The target was an aspartate kinase from Chloroflexota, possibly just one domain of it.

Target sequence: MGNGNGRLPSPGEKSRMEPRHGGETVINGKFQAGGLIQNDHLAMIGIMDIPSRPGVGGRLFSALSERGINVELIVHLIDLEERDHVVLCVDRDDLSEALAVAEHVREKVGGKAVTSDPEVAMVSLFGLDFRQQRGVASRMCKTLGDCNINIRAISTSISTITCVIEAQRLDEAVRALRDAFALP

Starting nanobody, numbered sequentially rather than by an antibody scheme: QVQLVESGGGSVQAGGSLRLSCAASGVTFFINAIGWFRQAPGKQREFVAAIIIALGITYYADSVKGRFTITRDNAKNTMYLQMDSLKPEDTAVYYCNARTRDLGGGHYRYWGQGTQVTVSS

This is the structural model for those sequences.
Amino acid sequence: MGNGNGRLPSPGEKSRMEPRHGGETVINGKFQAGGLIQNDHLAMIGIMDIPSRPGVGGRLFSALSERGINVELIVHLIDLEERDHVVLCVDRDDLSEALAVAEHVREKVGGKAVTSDPEVAMVSLFGLDFRQQRGVASRMCKTLGDCNINIRAISTSISTITCVIEAQRLDEAVRALRDAFALP
Amino acid sequence: QVQLVESGGGSVQAGGSLRLSCAASGVTFFINAIGWFRQAPGKQREFVAAIIIALGITYYADSVKGRFTITRDNAKNTMYLQMDSLKPEDTAVYYCNARTRDLGGGHYRYWGQGTQVTVSS
């Protein structure tokens, strides 16, 4: 729906609808998005201080998948001392098993510790044109920040921006985002 | 683009306390880790303390553990370093530093201009 446009985008693009061209219209002074997705039942796991070689995140993802554990988000971070960390989110009900898997992966790759936060949530805006992602991400984060909601992680795909936050703040975050964006 | 501005430096006697602040502005939601380095005259810049944002993990150089505490006020995009039980060896220029990851996956580092801390015997 989006750009699939992959068929026809630019000058030949029929604007009849939209402007879509990715769907990045502004209506009544608000950015437009295709919708908002939330998940209030997540936990975050970190494997800390891993070697700087490729493939650690993929190894962890595969190990979890083999146990039937879905990974909702995974990001690679670099800290102030140039140490690498991998952080991911799973369903909260899978946390105990996911921690055991993460500990096995940590041992094999040489990471220093496994840590977790059992109560996080995810809120995502989707249906975005990648050309507008910076502006939309900035507005999303300002909206959450004005509510004093800490953003633990932010991740993107071609048409989606996702923020991980404290689970207890999800309802407030959703209300604030629905007020700040033009949503169907 | 992130800008970092430090404040709170000054002079104190040994055993005293100071609180440094680092205000972040610009595209701050990309910050993965933020913290402090310091550089004493004639020495290399060394790590002091940091927060990894995703998990709220703080960590400290061994030389300051138990005496320094790093905290963050999300509403103001400001980080603090509370420095207690200060020693003459803590005399240095203290720099705020941030690591970021942009939407395209690029990793960047930003520095503040530094604030002087002087601890007299």

All structures and effects on binding here are a model's best guesses, not measurements.

## Trial 1: Phe29Leu/Leu55His/Tyr59Met

Binder Phe29 rested against target Ala137, Ser138, Cys141 and Ile154. Binder Leu55 sat among target Met44, Met48 and Val87, while binder Tyr59 hydrogen-bonded to target Asp79 and touched Glu81.

Introducing these changes lowered predicted binding sharply, and the starting design remained the incumbent. The variant could not be placed reliably on the target. Methionine cannot reproduce tyrosine's hydroxyl bond, and histidine is polar for a greasy patch, but no single change could be blamed.

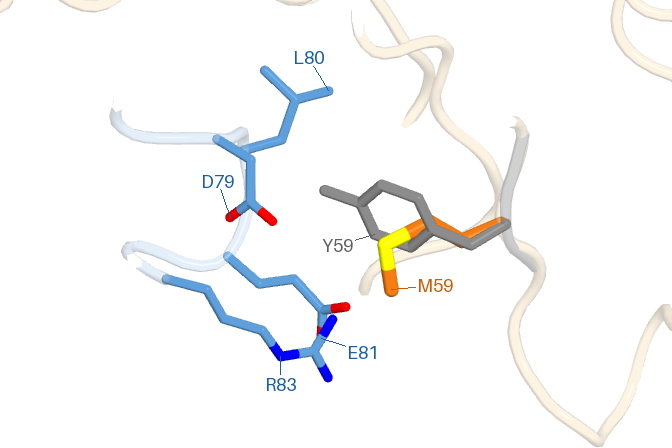
Tyr59Met overlaid on the earlier pose near target Asp79, Leu80 and Glu81, with the old side chain gray, the new one orange and target residues blue. These views use one predicted model apiece and draw its polar contacts as dashes; the text counts only contacts that most of the models share.

## Trial 2: Arg99Asp

Binder Arg99, in CDR3, lay along target Ile78 and Asp79 and formed a salt bridge with Glu82.

The model suggested that Arg99Asp severely hindered recognition of the target, leaving no dependable complex. A carboxylate beside the target's acidic Asp79 and Glu82 was probably repelled.

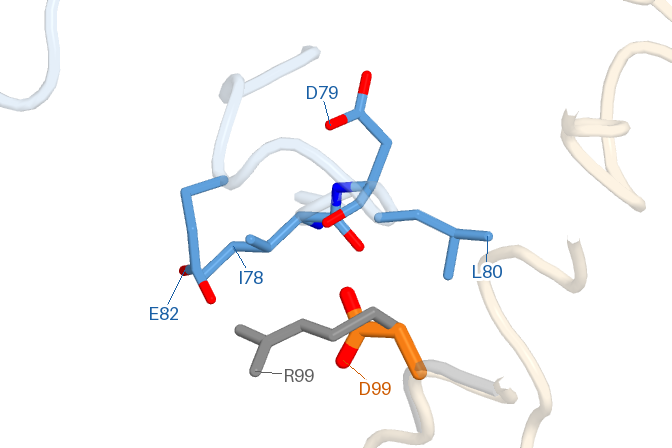
Arg99Asp overlaid on the earlier pose near target Ile78, Asp79 and Glu82.

## Trial 3: Phe30Leu/Ile34Tyr/Leu103Ile

In the binder's CDR1, Phe30 grazed target Arg134 and Ile34 grazed target Leu80. Binder Leu103 leaned on target Gln133, Arg134 and Thr156.

With these changes present, predicted binding appeared greatly diminished, and the binder's position became uncertain. Position 34 usually points into a nanobody's core, where tyrosine may have been too large, though that change was not isolated.

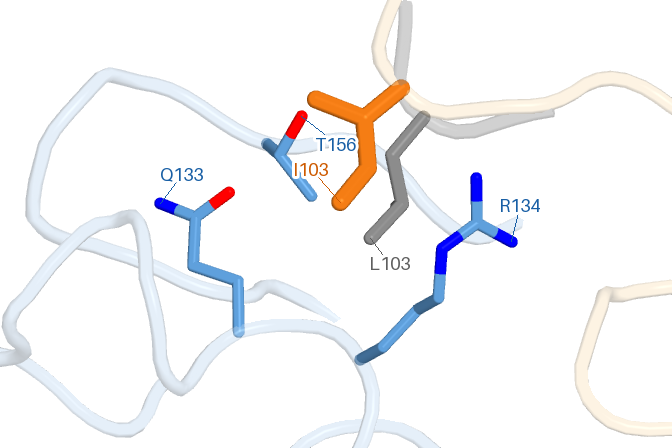
Leu103Ile overlaid on the earlier pose near target Gln133, Arg134 and Thr156.

## Trial 4: Ala33Met/Ile34Trp/Ile52Arg

Binder Ala33 sat against target Asp79 and Leu80, with binder Ile34 at the fringe of Leu80. Binder Ile52 contacted target Asp79 and His85.

In the model, this combination left the binder far worse at binding the target, with no credible docking. Every replacement was larger than the original, so crowding was a plausible cause.

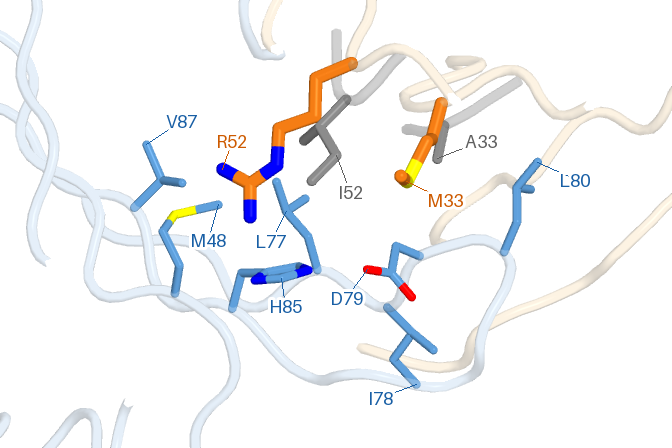
Ile52Arg and Ala33Met overlaid on the earlier pose near target Asp79, Leu80 and His85.

## Trial 5: Phe30His

This trial changed only binder Phe30, which made glancing contact with target Arg134.

The Phe30His variant was predicted to bind much worse, and its placement was unresolved. So faint a contact did not explain the loss. Perhaps CDR1 needed a hydrophobic residue here to take a useful shape, and the polar imidazole could not serve.

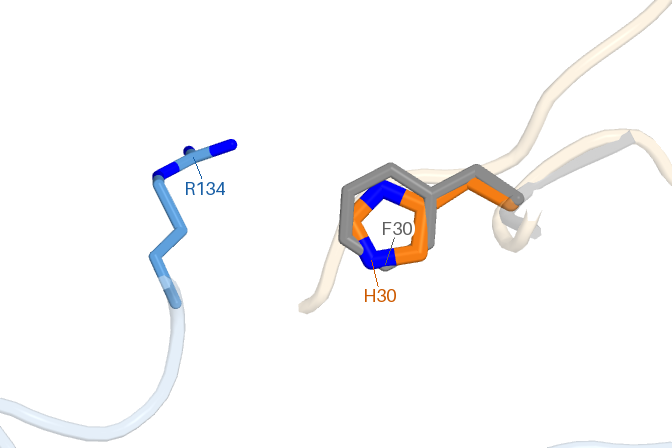
Phe30His overlaid on the earlier pose near target Arg134.

## Trial 6: Leu55Arg

Binder Leu55, in CDR2, nestled against Met44, Met48 and Val87 on the target's strands.

The Leu55Arg variant was expected to bind far less tightly than the incumbent, and no convincing complex emerged. Burying a long, charged side chain on this nonpolar surface was probably costly, and the target's nearby Arg152 may have added repulsion.

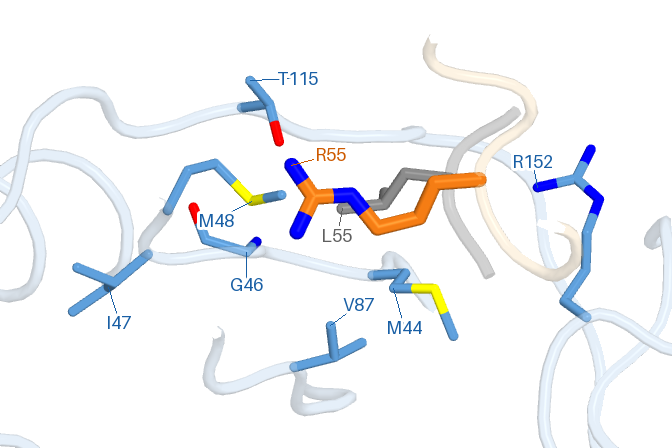
Leu55Arg overlaid on the earlier pose near target Met44, Met48, Val87 and Arg152.

## Trial 7: Asn97Ser/Arg101Lys/Arg109Gly

Binder Asn97 and Arg101 only brushed target Leu80 and His76, respectively. Binder Arg109 lay against target Leu80, hydrogen-bonded to its backbone and made a salt bridge with Glu82.

Introducing the set cut predicted binding drastically and left the docking in doubt. Glycine could supply none of the arginine side chain's interactions, making Arg109Gly the likeliest cause, although the other changes could have contributed.

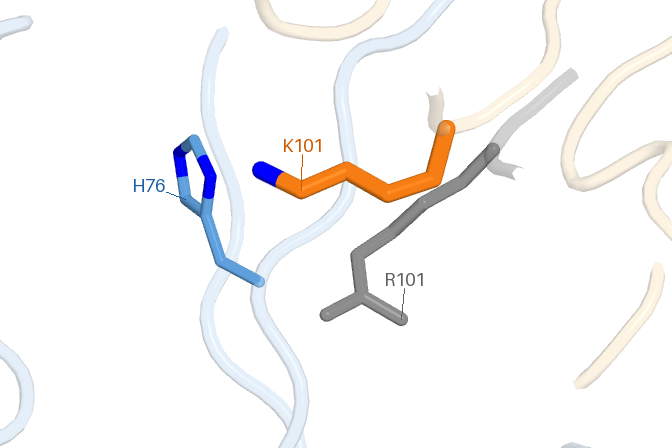
Arg101Lys overlaid on the earlier pose near target His76.

## Trial 8: Ile31Leu

Binder Ile31, in CDR1, had no consistent contact with the target.

The model suggested that Ile31Leu enhanced recognition, and this variant became the incumbent. Leu31 made no steady contact either, but other binder residues shifted. Asn32 gained a hydrogen bond to the backbone of target Ile78, Leu55 reached target Thr115, and Leu103 reached target Ala137. Binder Phe29 lost target Ala137, Ser138 and Ile154. The benefit was presumably indirect: removing a branch next to the backbone may have let CDR1 settle differently.

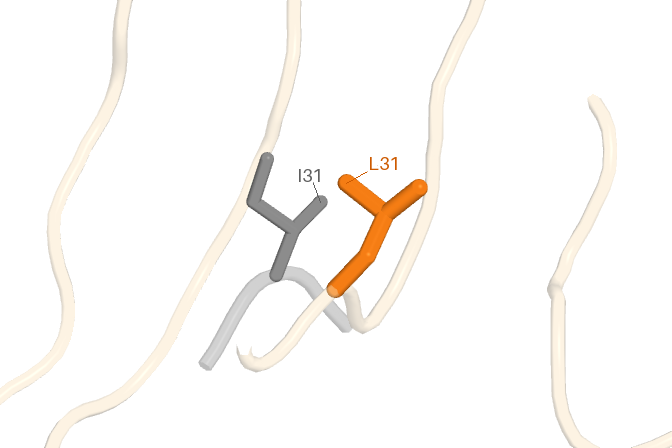
Ile31Leu, with no target residue close enough to draw.

## Trial 9: Gly106Glu

Binder Gly106, in CDR3, likewise had no stable target contact.

In the presence of Gly106Glu, predicted binding appeared essentially unaffected, and the incumbent was kept. Glu106 found no lasting partner, probably facing solvent. Binder Leu55 lost target Met44 and Thr115, and binder Leu103 lost target Ala137, at no evident cost.

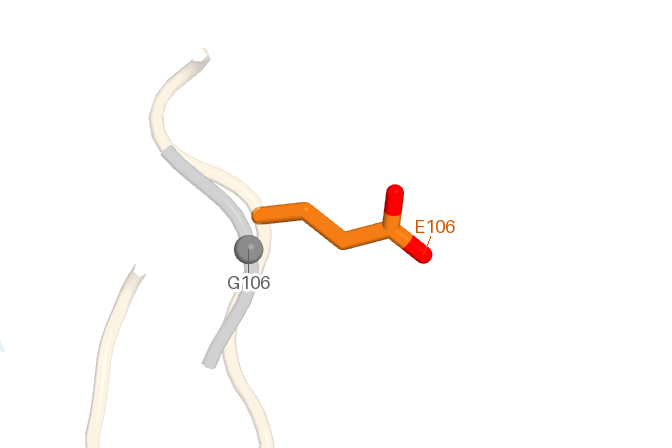
Gly106Glu, with no target residue within drawing range.

## Trial 10: Arg109Trp

Binder Arg109 still engaged both the backbone and side of target Leu80, and paired with target Glu82.

In the model, Arg109Trp left the binder worse at binding, so it was not kept. Trp109 still lay against target Leu80, but the hydrogen bond and salt bridge disappeared, and binder Arg99 lost target Asp79. Nonpolar contact alone apparently could not replace the charged, hydrogen-bonding end of arginine.

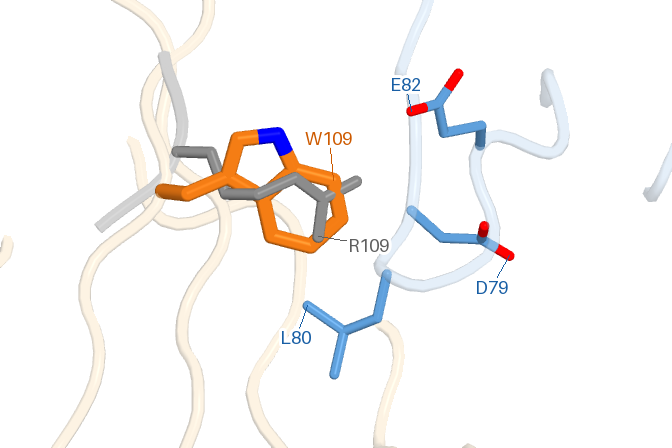
Arg109Trp near target Asp79, Leu80 and Glu82.

## Trial 11: Thr28Ser/Phe30Leu/Ala33Ile

Binder Thr28 skimmed target Ser138. In the incumbent, binder Phe30 now rested on target Cys141 and Ile154, while binder Ala33 stayed against target Asp79 and Leu80.

This variant was computed to bind much worse, without a trustworthy placement. A branched isoleucine may not have fitted where alanine approached the target so closely, but the effects could not be separated.

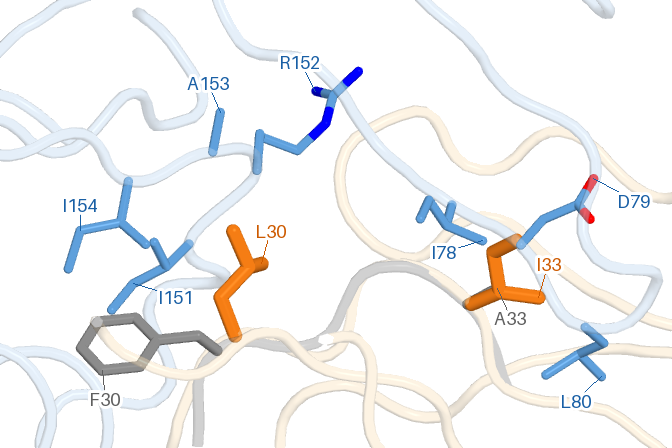
Phe30Leu and Ala33Ile overlaid on the earlier pose near target Asp79, Leu80 and Ile154.

## Trial 12: Ile34Leu/Ile52Tyr/Ala54Pro

Binder Ile34 lightly touched target Leu80, and binder Ile52 contacted target Met48 and His85. Binder Ala54 met target Val87 and hydrogen-bonded through its backbone to Arg152.

The variant was expected to bind far less tightly than the incumbent, and the model could not settle on a complex. Proline restricts the backbone and lacks an amide hydrogen, so it may have distorted CDR2. Tyrosine could also have overfilled position 52.

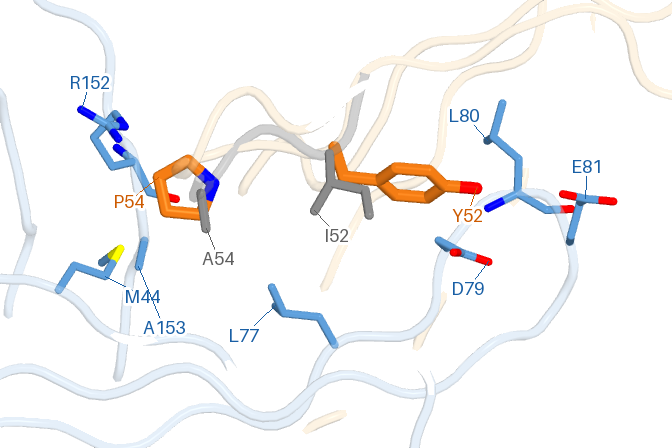
Ile52Tyr and Ala54Pro overlaid on the earlier pose near target Met44, Asp79 and Arg152.

## Trial 13: Thr28Ser/Tyr59Phe/Arg99His

Binder Thr28 was at the edge of target Ser138, and binder Tyr59 hydrogen-bonded to target Asp79. Binder Arg99 ran along target Ile78 and Asp79 and paired with Glu82.

Introducing these changes lowered predicted binding steeply, with no reliable binding arrangement. Phenylalanine lacks the hydroxyl and histidine is short and mostly neutral, so polar contacts may have been lost with nothing to compensate. Which change mattered remained unclear.

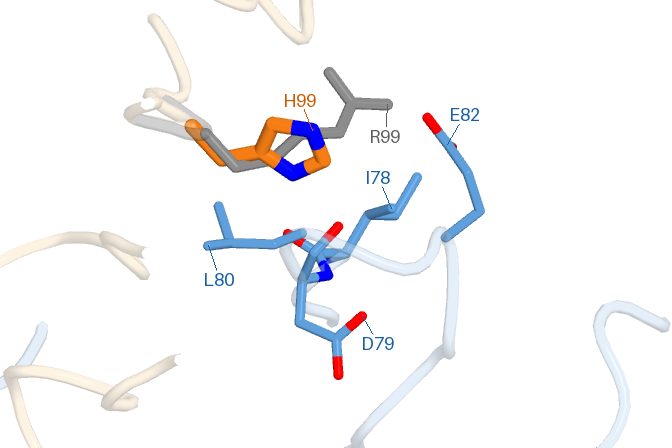
Arg99His overlaid on the earlier pose near target Ile78, Asp79 and Glu82.

## Trial 14: Thr28Ile/Asn32Val/Ile52Leu

Binder Thr28 had only marginal contact with target Ser138. Binder Asn32 touched target Leu77 and hydrogen-bonded to the Ile78 backbone, while binder Ile52 lay against target Met48 and His85.

The model suggested that the combination improved recognition, and it became the incumbent, retaining Ile31Leu. Ile28 had no steady contact, Val32 kept target Leu77 without the hydrogen bond, and Leu52 kept only target His85. Binder Tyr59 gained close contact with target Asp79 and Glu81, plus a hydrogen bond to the Leu80 backbone. Binder Ala33 and Arg99 lost their packing against target Asp79, and binder Arg101 lost a hydrogen bond to the backbone of target Ile154.

Valine may have suited the nonpolar Leu77 better than asparagine did, but the gain belonged to the whole set.

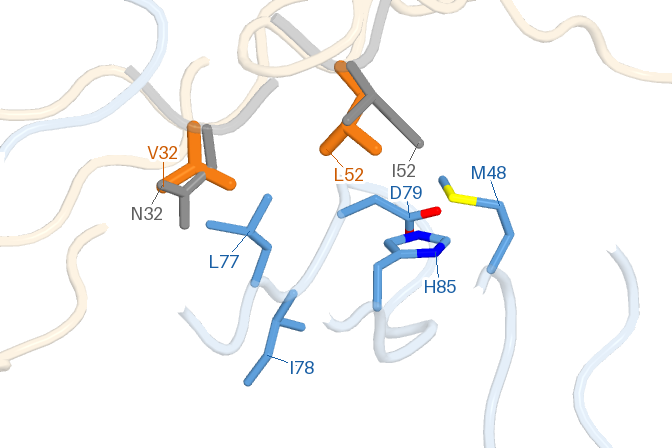
Ile52Leu and Asn32Val near target Met48, Leu77, Ile78 and His85.

## Trial 15: Ile28Thr/Phe30Leu/Arg99Val

Binder Ile28 had no persistent contact, and binder Phe30 now touched target Leu77, Ala153 and Ile154. Binder Arg99 lay on target Ile78, hydrogen-bonded to the Ile78 and Asp79 backbones, and paired with Glu82.

With these changes present, predicted binding appeared enhanced, and all were carried forward. The restored Thr28 rested on target Ser138, Leu30 fitted against target Ile151, Ala153 and Ile154, and Val99 met target Leu80. Binder His107 gained target Leu77 and a hydrogen bond to the Ile78 backbone. Binder Ala33 regained target Asp79, while binder Tyr59 lost the contacts it had just acquired.

The Arg99 salt bridge was therefore dispensable in this setting, perhaps because valine added nonpolar contact without aspartate's charge while Arg109 still served target Glu82. Phe30Leu had also appeared in trials 3 and 11, so its companions or the surrounding design probably caused those losses.

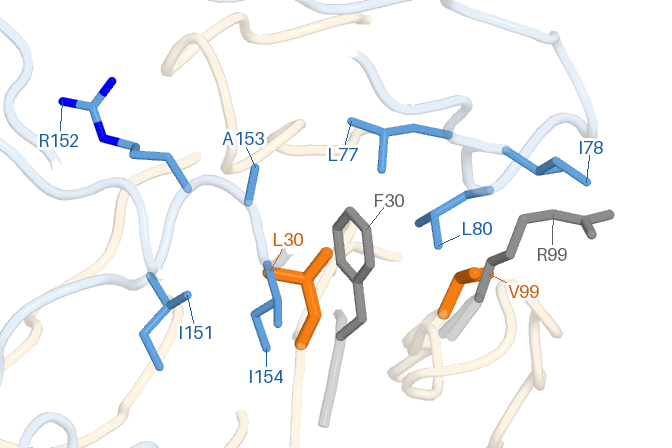
Phe30Leu and Arg99Val near target Leu80, Ile151, Ala153 and Ile154.

## Trial 16: Phe29Asp/Leu55Tyr/Ile57Leu

Binder Phe29 lay on the target helix at Arg134, Ala137 and Ser138. Binder Leu55 contacted target Met44, Met48, Thr115 and Ser116, and binder Ile57 shared Met48 and Thr115.

In the model, these changes left the binder much worse at binding, with no well-defined complex. Aspartate removed a broad hydrophobic face and tyrosine may have crowded the methionine patch, though neither was tested alone.

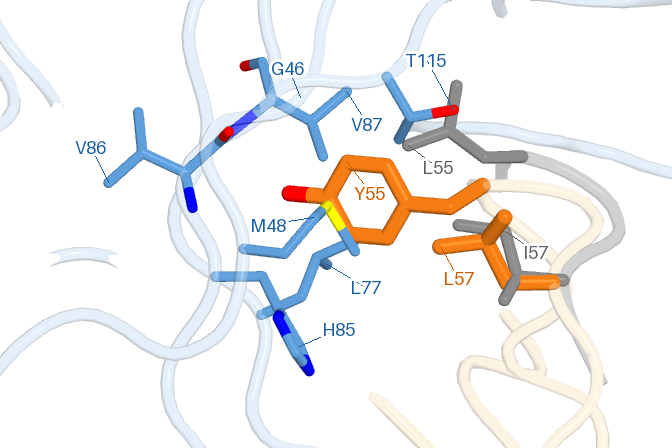
Leu55Tyr and Ile57Leu overlaid on the earlier pose near target Met48, Val87 and Thr115.

## Trial 17: His107Gly

Binder His107 rested against target Leu77 and Ile78 and hydrogen-bonded to the Ile78 backbone.

The His107Gly variant was predicted to bind far worse and could not be docked with confidence. Glycine removed the ring that covered this stretch of the target and probably loosened CDR3 too.

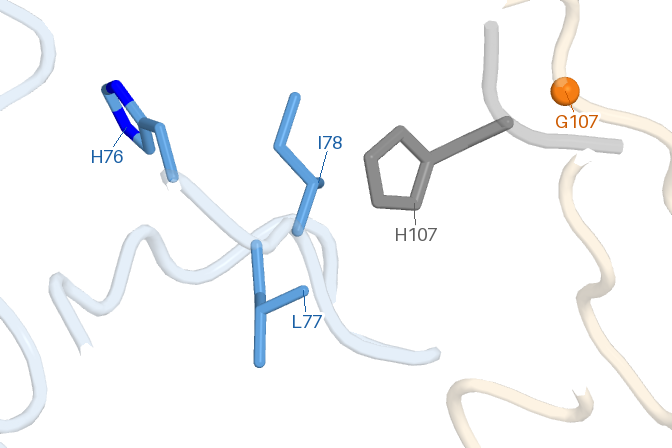
His107Gly near target His76, Leu77 and Ile78.

## What the predictions favored

The best design came from trial 15. It carried Phe30Leu/Ile31Leu/Asn32Val/Ile52Leu/Arg99Val, had a confidently modelled interface, and was predicted to bind far better than the start.

Final sequence: QVQLVESGGGSVQAGGSLRLSCAASGVTFLLVAIGWFRQAPGKQREFVAAILIALGITYYADSVKGRFTITRDNAKNTMYLQMDSLKPEDTAVYYCNAVTRDLGGGHYRYWGQGTQVTVSS

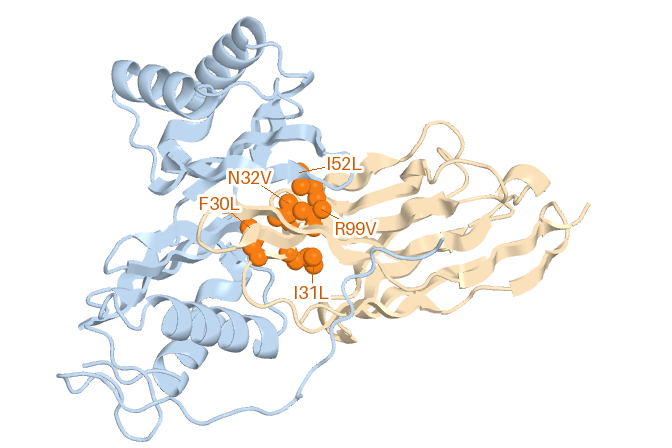
The final complex, with the target pale blue, the binder pale orange and side chains that differ from the start as orange spheres.

The predictions favored a binder that surrounded the target's stretch from Leu77 to Glu82. Binder Ala33, Phe37, Ala50, Asn97 and Val99 enclosed target Leu80, and binder Val32 covered target Leu77. The polar partners best supported by single changes were binder Arg109, serving target Glu82 and the Leu80 backbone, and binder His107, serving the Ile78 backbone.

Around that centre, the model preferred hydrophobic side chains of modest size: Leu55 and Ile57 on the target's Met48 patch, Leu52 at target His85, and Leu30 at target Ile151, Ala153 and Ile154. Binder Phe29 and Leu103 covered the target helix, and Leu31 seemed to help indirectly. Hydrogen bonds from binder Ala54, Arg72 and Arg101 reached target Arg152, Asn150 and His76, respectively, but none was tested in isolation. Binder position 106 tolerated a charge.

The clearest things to avoid in the binder were aspartate at 99, arginine at 55, histidine at 30, glycine at 107 and tryptophan at 109. Extra bulk at 33, 34 or 52 and proline at 54 also looked unfavorable, though only within combined changes.